Side-chain replacements in a minibinder against a UDP-glycosyltransferase

The surface covered by this 69-residue minibinder was a largely hydrophobic patch, made of a β-strand and its neighbouring helices, on a UDP-glycosyltransferase from Pentapetalae.

Target sequence: MAQNNDSKLHVAMFPWFVFGHLTPYLHLSNELALRGHKISFLLPKKVQIQWEPTNLHPDLITFYPLTVPHVEGLPLGAETASEIPILLTTHLGTAMDLTRDQVETLLRKVKPNFVLFDTAHWIPQLASKIGFMKIVL

Starting binder sequence: MDLEKYKKIIRQAKDLLLSLDLPEGIRLNIIARDPETGAIVYMQVHKEGNKLKVKIIADGIEIPIVLNR

The two are predicted to dock like this:
């Protein structure tokens, strides 16, 4: 009886790499997990390390760390920033876009029903690409 | 446009959105795939007061709707 716990959807989360966006998406993930949904949360490795010990729903929420590459103009090792001046936001956006191949690999692996995201405009293109690959195979 | 083939996944997305306590000012994008049909639906969501403004994009067609919370 797999439906006794209201297992419904598998939702991937891919929010912008600042806590003003990451934190609300975690709250949404916890709300969905209370309803029996499975969550694959894609986030910077530094945030995964910080959040993993306090995961409220470890059987339903899995954090998938992304390696955020260095880009010129960011402090070395920057993956998120509450301290980044607004000028550096564009550089962090570039670093996020460079995680695209990792995100594609993860989406092919976990095969979510829904992907919730905000700023990564290339996500719809990836979803279509993954669907086309299934048809070809 | 024939929305019947997207009906199930749009209903699932609407139910999901209405079940969430979305923060004020959030902008949320959803891409959803129906595993039975392979249909893909893209939705752009933002909250204005007690209402969710949703733009549904399917098969190249954009349809705005409003959900009341």
């Amino acid at each position: 009886m797999a439906q006794n716990n209201d297992s419904k959807l598998h939702v991937a989360m891919f929010p912008w790499f600042v806590f003003g966006h990451l934190t609300p998406y975690l709250h949404l993930s916890n709300e969905l997990a209370l309803r029996g949904h499975k969550i694959s949360f894609l986030l910077p490795k530094k945030v995964q390390i910080q959040w993993e010990p306090t995961n409220l729903h470890p059987d339903l929420i899995t954090f998938y760390p992304l390696t955020v590459p260095h880009v010129e103009g960011l402090p070395l090792g920057a993956e998120t920033a509450s301290e980044i001046p607004i000028l550096l936001t564009t550089h962090l956006g570039t670093a996020m876009d460079l995680t695209r191949d990792q995100v594609e690999t993860l989406l092919r692996k976990v095969k979510p029903n829904f992907v919730l995201f905000d700023t990564a405009h290339w996500i719809p293109q990836l979803a279509s690409k993954i669907g086309f690959m299934k048809i070809v195979l | 446009m024939d929305l019947e083939k997207y009906k199930k996944i749009i209903r699932q997305a609407k139910d999901l959105l209405l079940s969430l306590d979305l923060p004020e000012g959030i902008r949320l994008n959803i891409i959803a795939r129906d595993p039975e049909t392979g249909a893909i639906v893209y939705m752009q969501v933002h909250k204005e007061g007690n209402k969710l403004k949703v733009k549904i994009i399917a098969d190249g067609i954009e349809i705005p709707i409003v959900l009341n919370r």

The binder's first strand paired with the target along Asn113 to Phe117, while its first helix, the following loop and its second strand covered the surface on either side. All structures and effects on binding described here were computed predictions, not measurements. Each mutant was made from and compared with the working design, the best sequence so far, which was initially the starting binder.

N29Y replaced Asn29 in the binder's first strand, which lay against target Phe117, paired with its backbone and hydrogen-bonded to the backbone of Asp118. The mutant was expected to be a weaker binder. Tyrosine preserved the pairing and touched both target residues but lost the bond to Asp118, which the extra packing apparently could not repay.

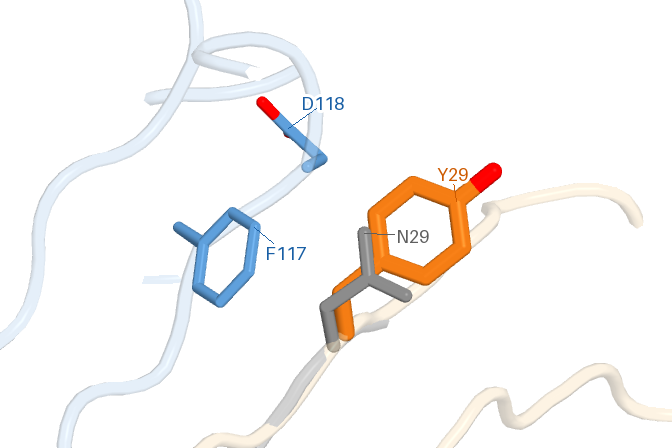
N29Y, with the old side chain gray, the new one orange and target Phe117 and Asp118 blue. The close-ups each come from a single predicted structure, whose polar contacts are dashed; only those that persist from model to model count as bonds in the text.

The adjacent binder residue, Leu28, rested on target Tyr25 and Leu116. With L28M, predicted binding was about the same, and leucine was retained. Methionine reached the same partners, suggesting that either nonpolar chain could fill this space.

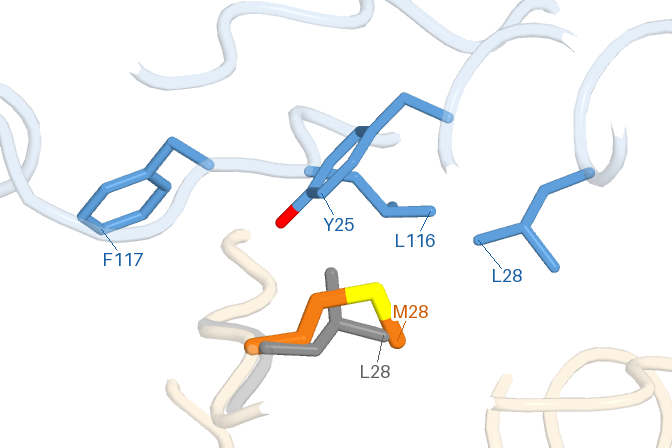
L28M among target Tyr25, Leu28, Leu116 and Phe117.

N29F put a phenyl ring in place of the binder amide beside target Phe117 and Asp118. A weaker binder was expected. Like tyrosine, phenylalanine kept the strand pairing and contacted both residues without the hydrogen bond to Asp118, strengthening the inference that this bond mattered.

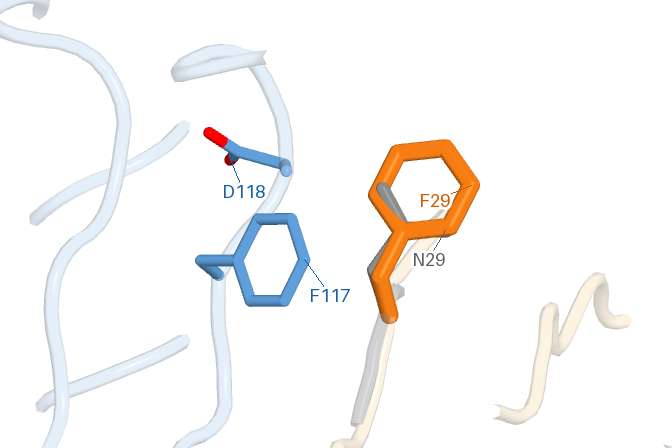
N29F beside target Phe117 and Asp118.

Binder Ile31, also in the first strand, paired with the backbone of target Val115 and nestled among Val115, Phe117, Pro124 and Ala127. The I31E mutant was expected to be a far weaker binder. It could not be placed reliably on the target, probably because burying a carboxylate among nonpolar groups is costly.

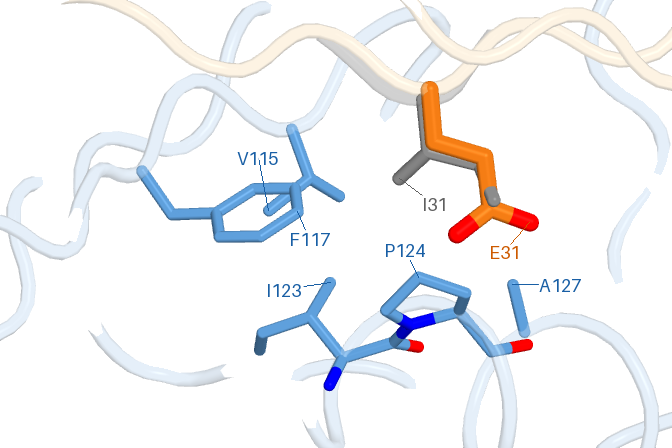
I31E with target Val115, Phe117, Ile123, Pro124 and Ala127.

In the binder's first helix, L16I altered a leucine that touched target Leu32. Expected binding hardly changed, and the replacement was not kept. Isoleucine added target Leu9 and binder Pro23 met target Pro24, but binder Ser19 lost its hydrogen bond to Arg35 and binder Leu22 left target Leu28. Gains and losses may have cancelled.

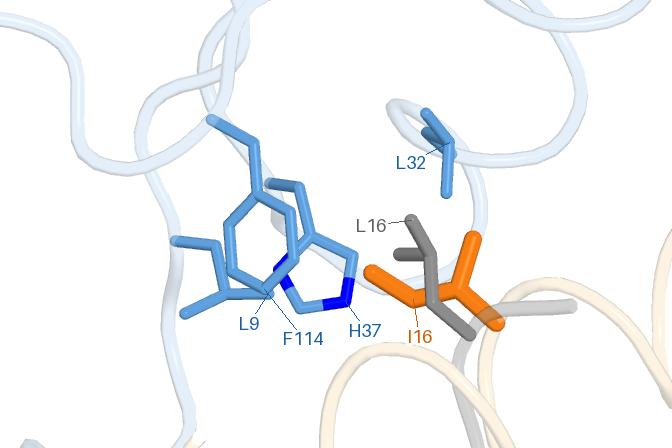
L16I near target Leu9, Leu32, His37 and Phe114.

A32I enlarged Ala32 of the binder's first strand, whose methyl group lay against target Phe114. This mutant was expected to bind more weakly. Isoleucine still touched Phe114 but found no new partner, so its branched chain may have fitted the ring less comfortably.

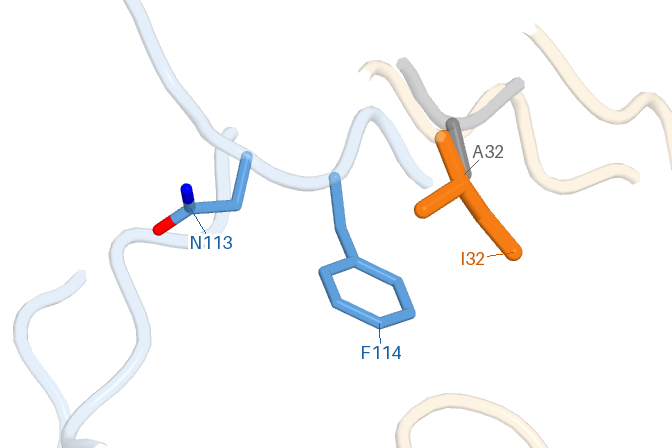
A32I beside target Asn113 and Phe114.

I31Y introduced an aromatic ring where binder Ile31 met target Val115, Phe117, Pro124 and Ala127. The prediction was for a much weaker binder. No dependable bound arrangement emerged, and a likely explanation was that a site suited to isoleucine could not accommodate a long ring with a polar tip.

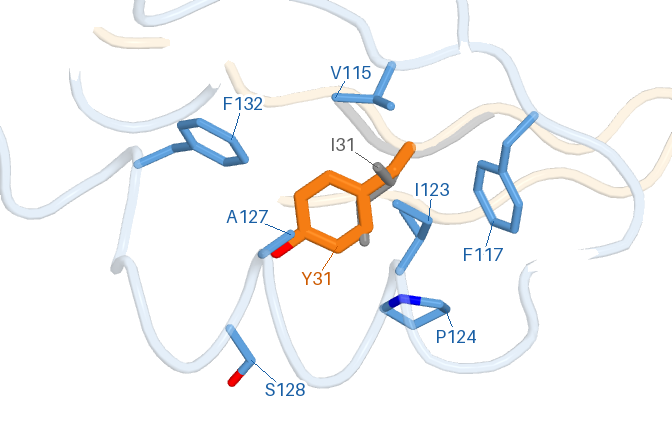
I31Y amid target residues including Val115, Phe117, Pro124, Ala127 and Phe132.

A32L set leucine in place of the binder alanine facing target Phe114. A far weaker binder was expected, and its position on the target was uncertain. Crowding beside the paired strands was a plausible cause, though there were no reliable contacts to confirm it.

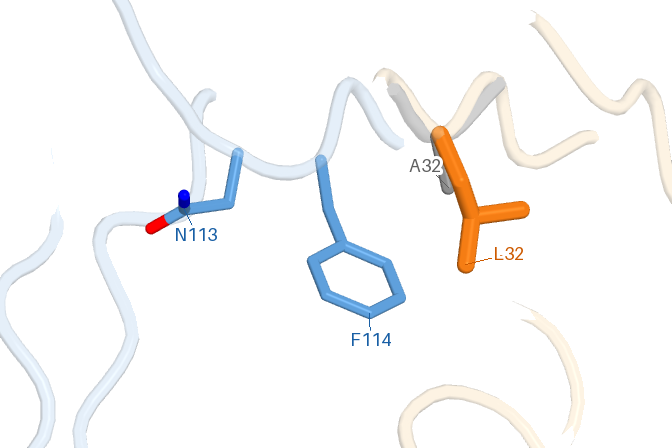
A32L with target Asn113 and Phe114.

Binder Leu16, in contact with target Leu32, became aromatic in L16F. The mutant was expected to be a weaker binder. Yet phenylalanine reached target Val11, Phe114 and Leu116 as well as Leu32. Elsewhere, binder Pro23 met target Pro24 and binder Arg33 hydrogen-bonded to the Gly131 backbone, while binder Ser19 no longer lay against Arg35. These contacts did not explain the result, although the rigid ring may have strained the fit.

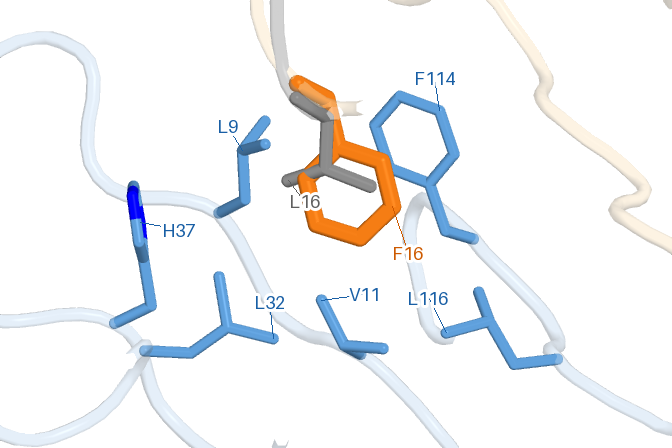
L16F among target Leu9, Val11, Leu32, His37, Phe114 and Leu116.

L28Y exchanged the binder leucine that bridged target Tyr25 and Leu116. Predicted binding weakened. Tyrosine touched target Tyr25 and Leu28 but not Leu116, and binder Ile26 gained contacts with target His21 and Pro24. The ring seemingly could not settle where leucine and methionine had.

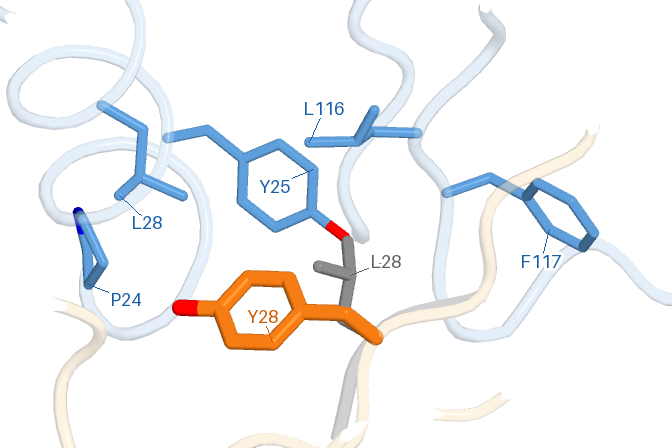
L28Y near target Pro24, Tyr25, Leu28, Leu116 and Phe117.

At the end of the binder's first helix, Ser19 leaned on target Arg35 and hydrogen-bonded to it through the backbone. S19Q was expected to leave binding much as it was, so serine stayed. Glutamine kept both interactions, although binder Leu22 parted from target Leu28. A bond made by the backbone presumably depended little on the side chain.

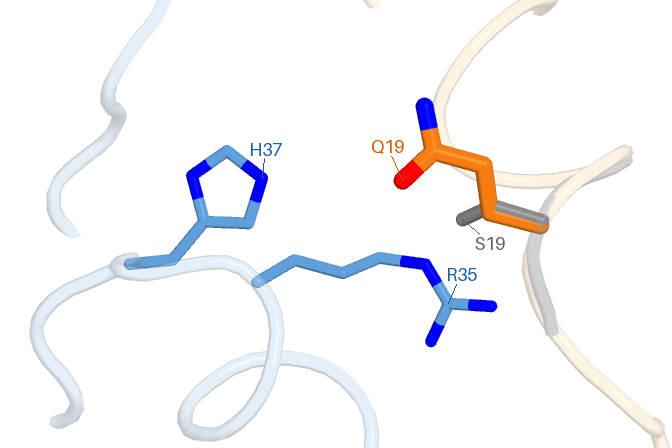
S19Q beside target Arg35 and His37.

I31N placed a small, neutral amide where binder Ile31 contacted target Val115, Phe117, Pro124 and Ala127. The mutant was expected to be a much weaker binder and gave no trustworthy model of the complex. Together, the charged, aromatic and polar replacements implied that this site needed both the shape and the nonpolar character of isoleucine.

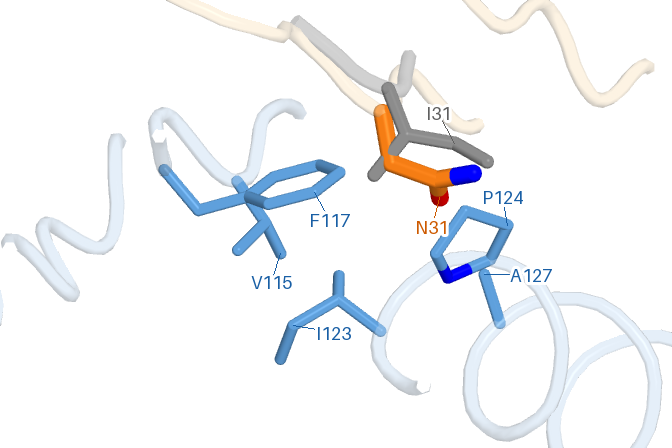
I31N with target Val115, Phe117, Ile123, Pro124 and Ala127.

With A32Y, a phenol ring joined the small binder side chain that rested on target Phe114. The expectation was a weaker binder. Tyrosine touched Phe114, and binder Ile31 and Arg33 reached target Phe132, but binder Ala13 lost its own contact with Phe114. Added bulk probably disturbed the local packing, though size alone could not explain why leucine had fared worse.

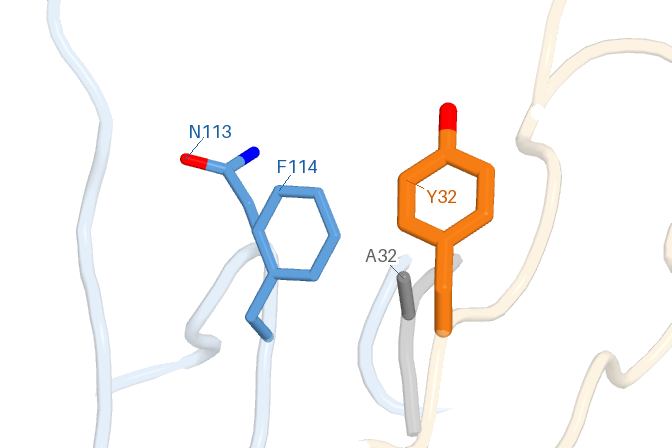
A32Y next to target Asn113 and Phe114.

L20K brought a charge to binder Leu20, a loop residue lying across target Leu28, Glu31 and Leu32. The mutant was expected to be a comparable binder and was not adopted. Lysine only grazed Glu31, and binder Ser19 let go of target Arg35. In possible compensation, the backbone of binder Asp15 hydrogen-bonded to Arg35, and binder Leu16 reached target Leu9 and Val11.

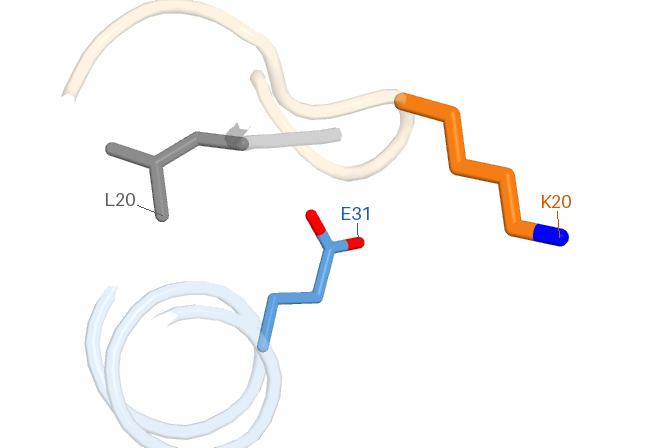
L20K near target Glu31, with the old binder superimposed on the new pose.

Gln12, in the binder's first helix, lay against target Phe114. Its replacement in Q12M was expected to give a weaker binder. Methionine kept that contact and added target Leu9, while binder Ser19 lost its hydrogen bond to Arg35. That bond had also disappeared in neutral mutants, so the cause remained unclear.

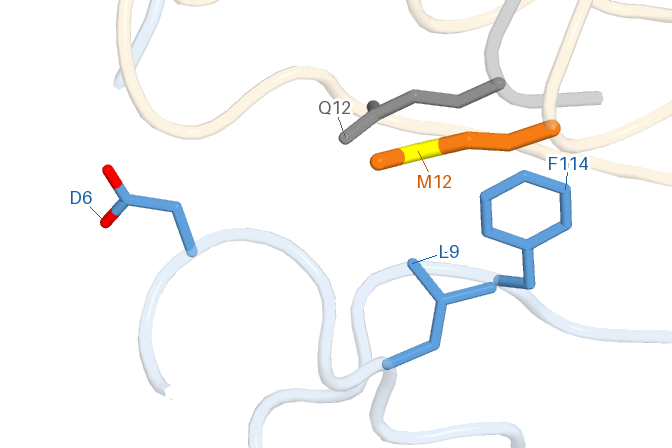
Q12M with target Asp6, Leu9 and Phe114.

P23A removed a binder loop proline that just brushed target Pro24. Neither a stronger nor a weaker binder was expected, and the working design remained the starting sequence. Alanine made no lasting contact, and binder Tyr42 slipped off target Pro124. The proline seemed to contribute little to the interface.

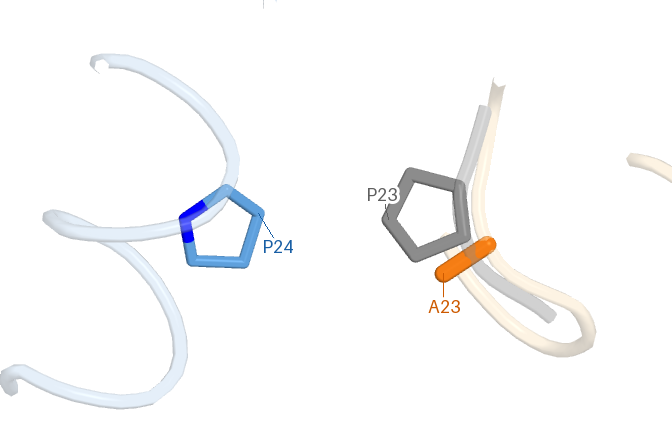
P23A near target Pro24.

L16M gave an unbranched side chain to binder position 16, where leucine touched target Leu32. The mutant was expected to be a stronger binder and became the working design. Methionine held Leu32 and extended to target Leu9, Phe114 and Leu116. Its flexibility probably let it fill a hydrophobic space that leucine and isoleucine occupied only partly and phenylalanine fitted awkwardly.

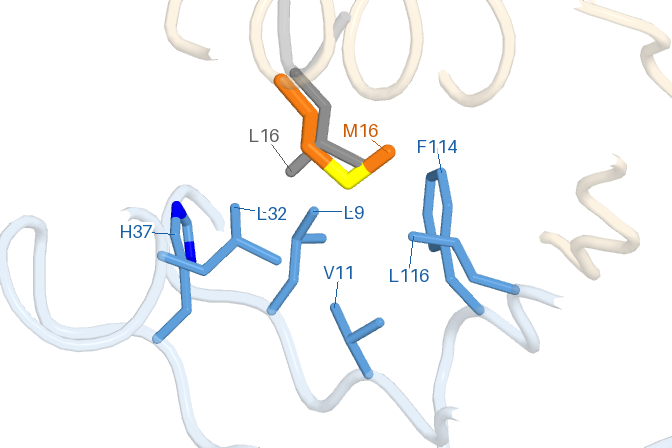
L16M among target Leu9, Val11, Leu32, His37, Phe114 and Leu116.

On this background, I40Q changed Ile40 of the binder's second strand, which made only glancing contact with target Ser128. Stronger binding was predicted, and the replacement was carried forward with L16M. Glutamine lay against target Ala127 and hydrogen-bonded to Ser128, so the gain plausibly came from giving a polar target residue a polar partner.

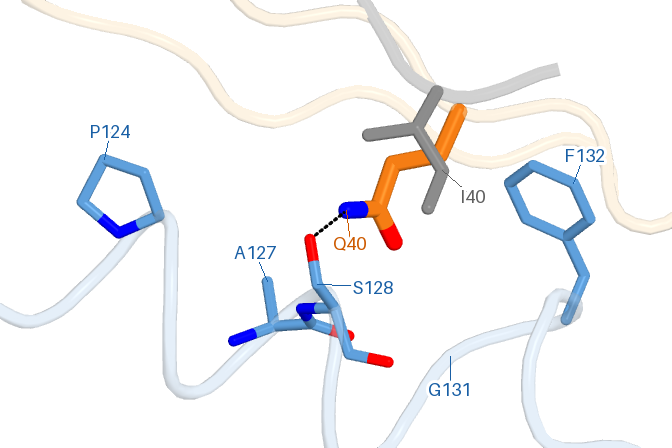
I40Q beside target Pro124, Ala127, Ser128, Gly131 and Phe132.

I26M replaced Ile26 in the binder's first strand, which rested on target Tyr25 and Leu28. The mutant was expected to be a stronger binder and was kept. Methionine touched the same two residues, while the binder's own Leu28 lost contact with target Tyr25 and Leu116. The contacts alone did not account for the gain, though the more flexible chain may have fitted the target helix more closely.

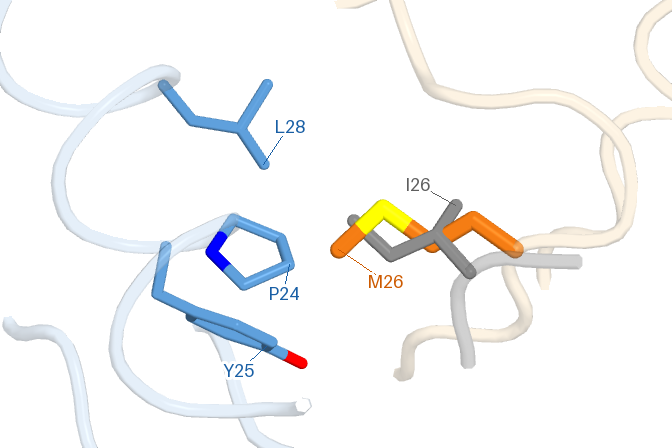
I26M near target Pro24, Tyr25 and Leu28.

The best design overall combined L16M, I40Q and I26M. It was expected to be a far stronger binder than the starting sequence, and its interface was predicted with confidence.

Final binder sequence: MDLEKYKKIIRQAKDMLLSLDLPEGMRLNIIARDPETGAQVYMQVHKEGNKLKVKIIADGIEIPIVLNR

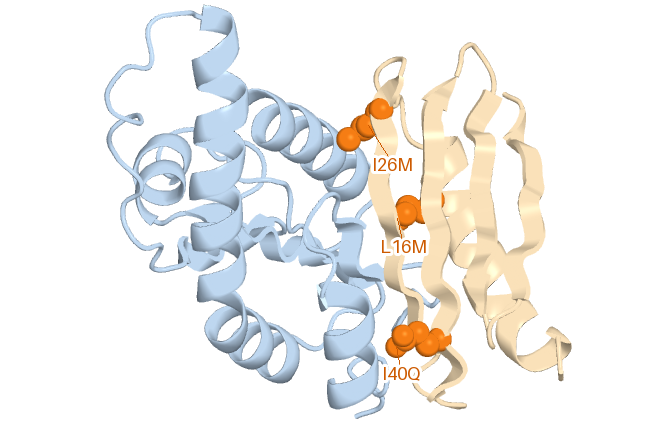
The final complex, with the target pale blue, the binder pale orange and the side chains from L16M, I26M and I40Q as orange spheres.

For this target, the predictions favored a binder strand paired with the backbone of Asn113, Val115 and Phe117. Along that strand they preferred asparagine at 29 to hydrogen-bond with target Asp118, isoleucine at 31 to fit against Phe117, Pro124 and Ala127, and alanine at 32 beside Phe114. Binder Ile30 and Tyr42 added packing but were never varied. Around this core, the preference was for flexible, nonpolar methionine at binder positions 16 and 26, and for glutamine at 40 to hydrogen-bond with target Ser128.

Binder positions 19, 20 and 23 tolerated the replacements tried, as did position 28 with methionine. The predictions disfavored aromatic rings at 16, 28 and 29, methionine at 12, larger side chains at 32 and, with consistently large penalties, charged, polar or aromatic residues at 31.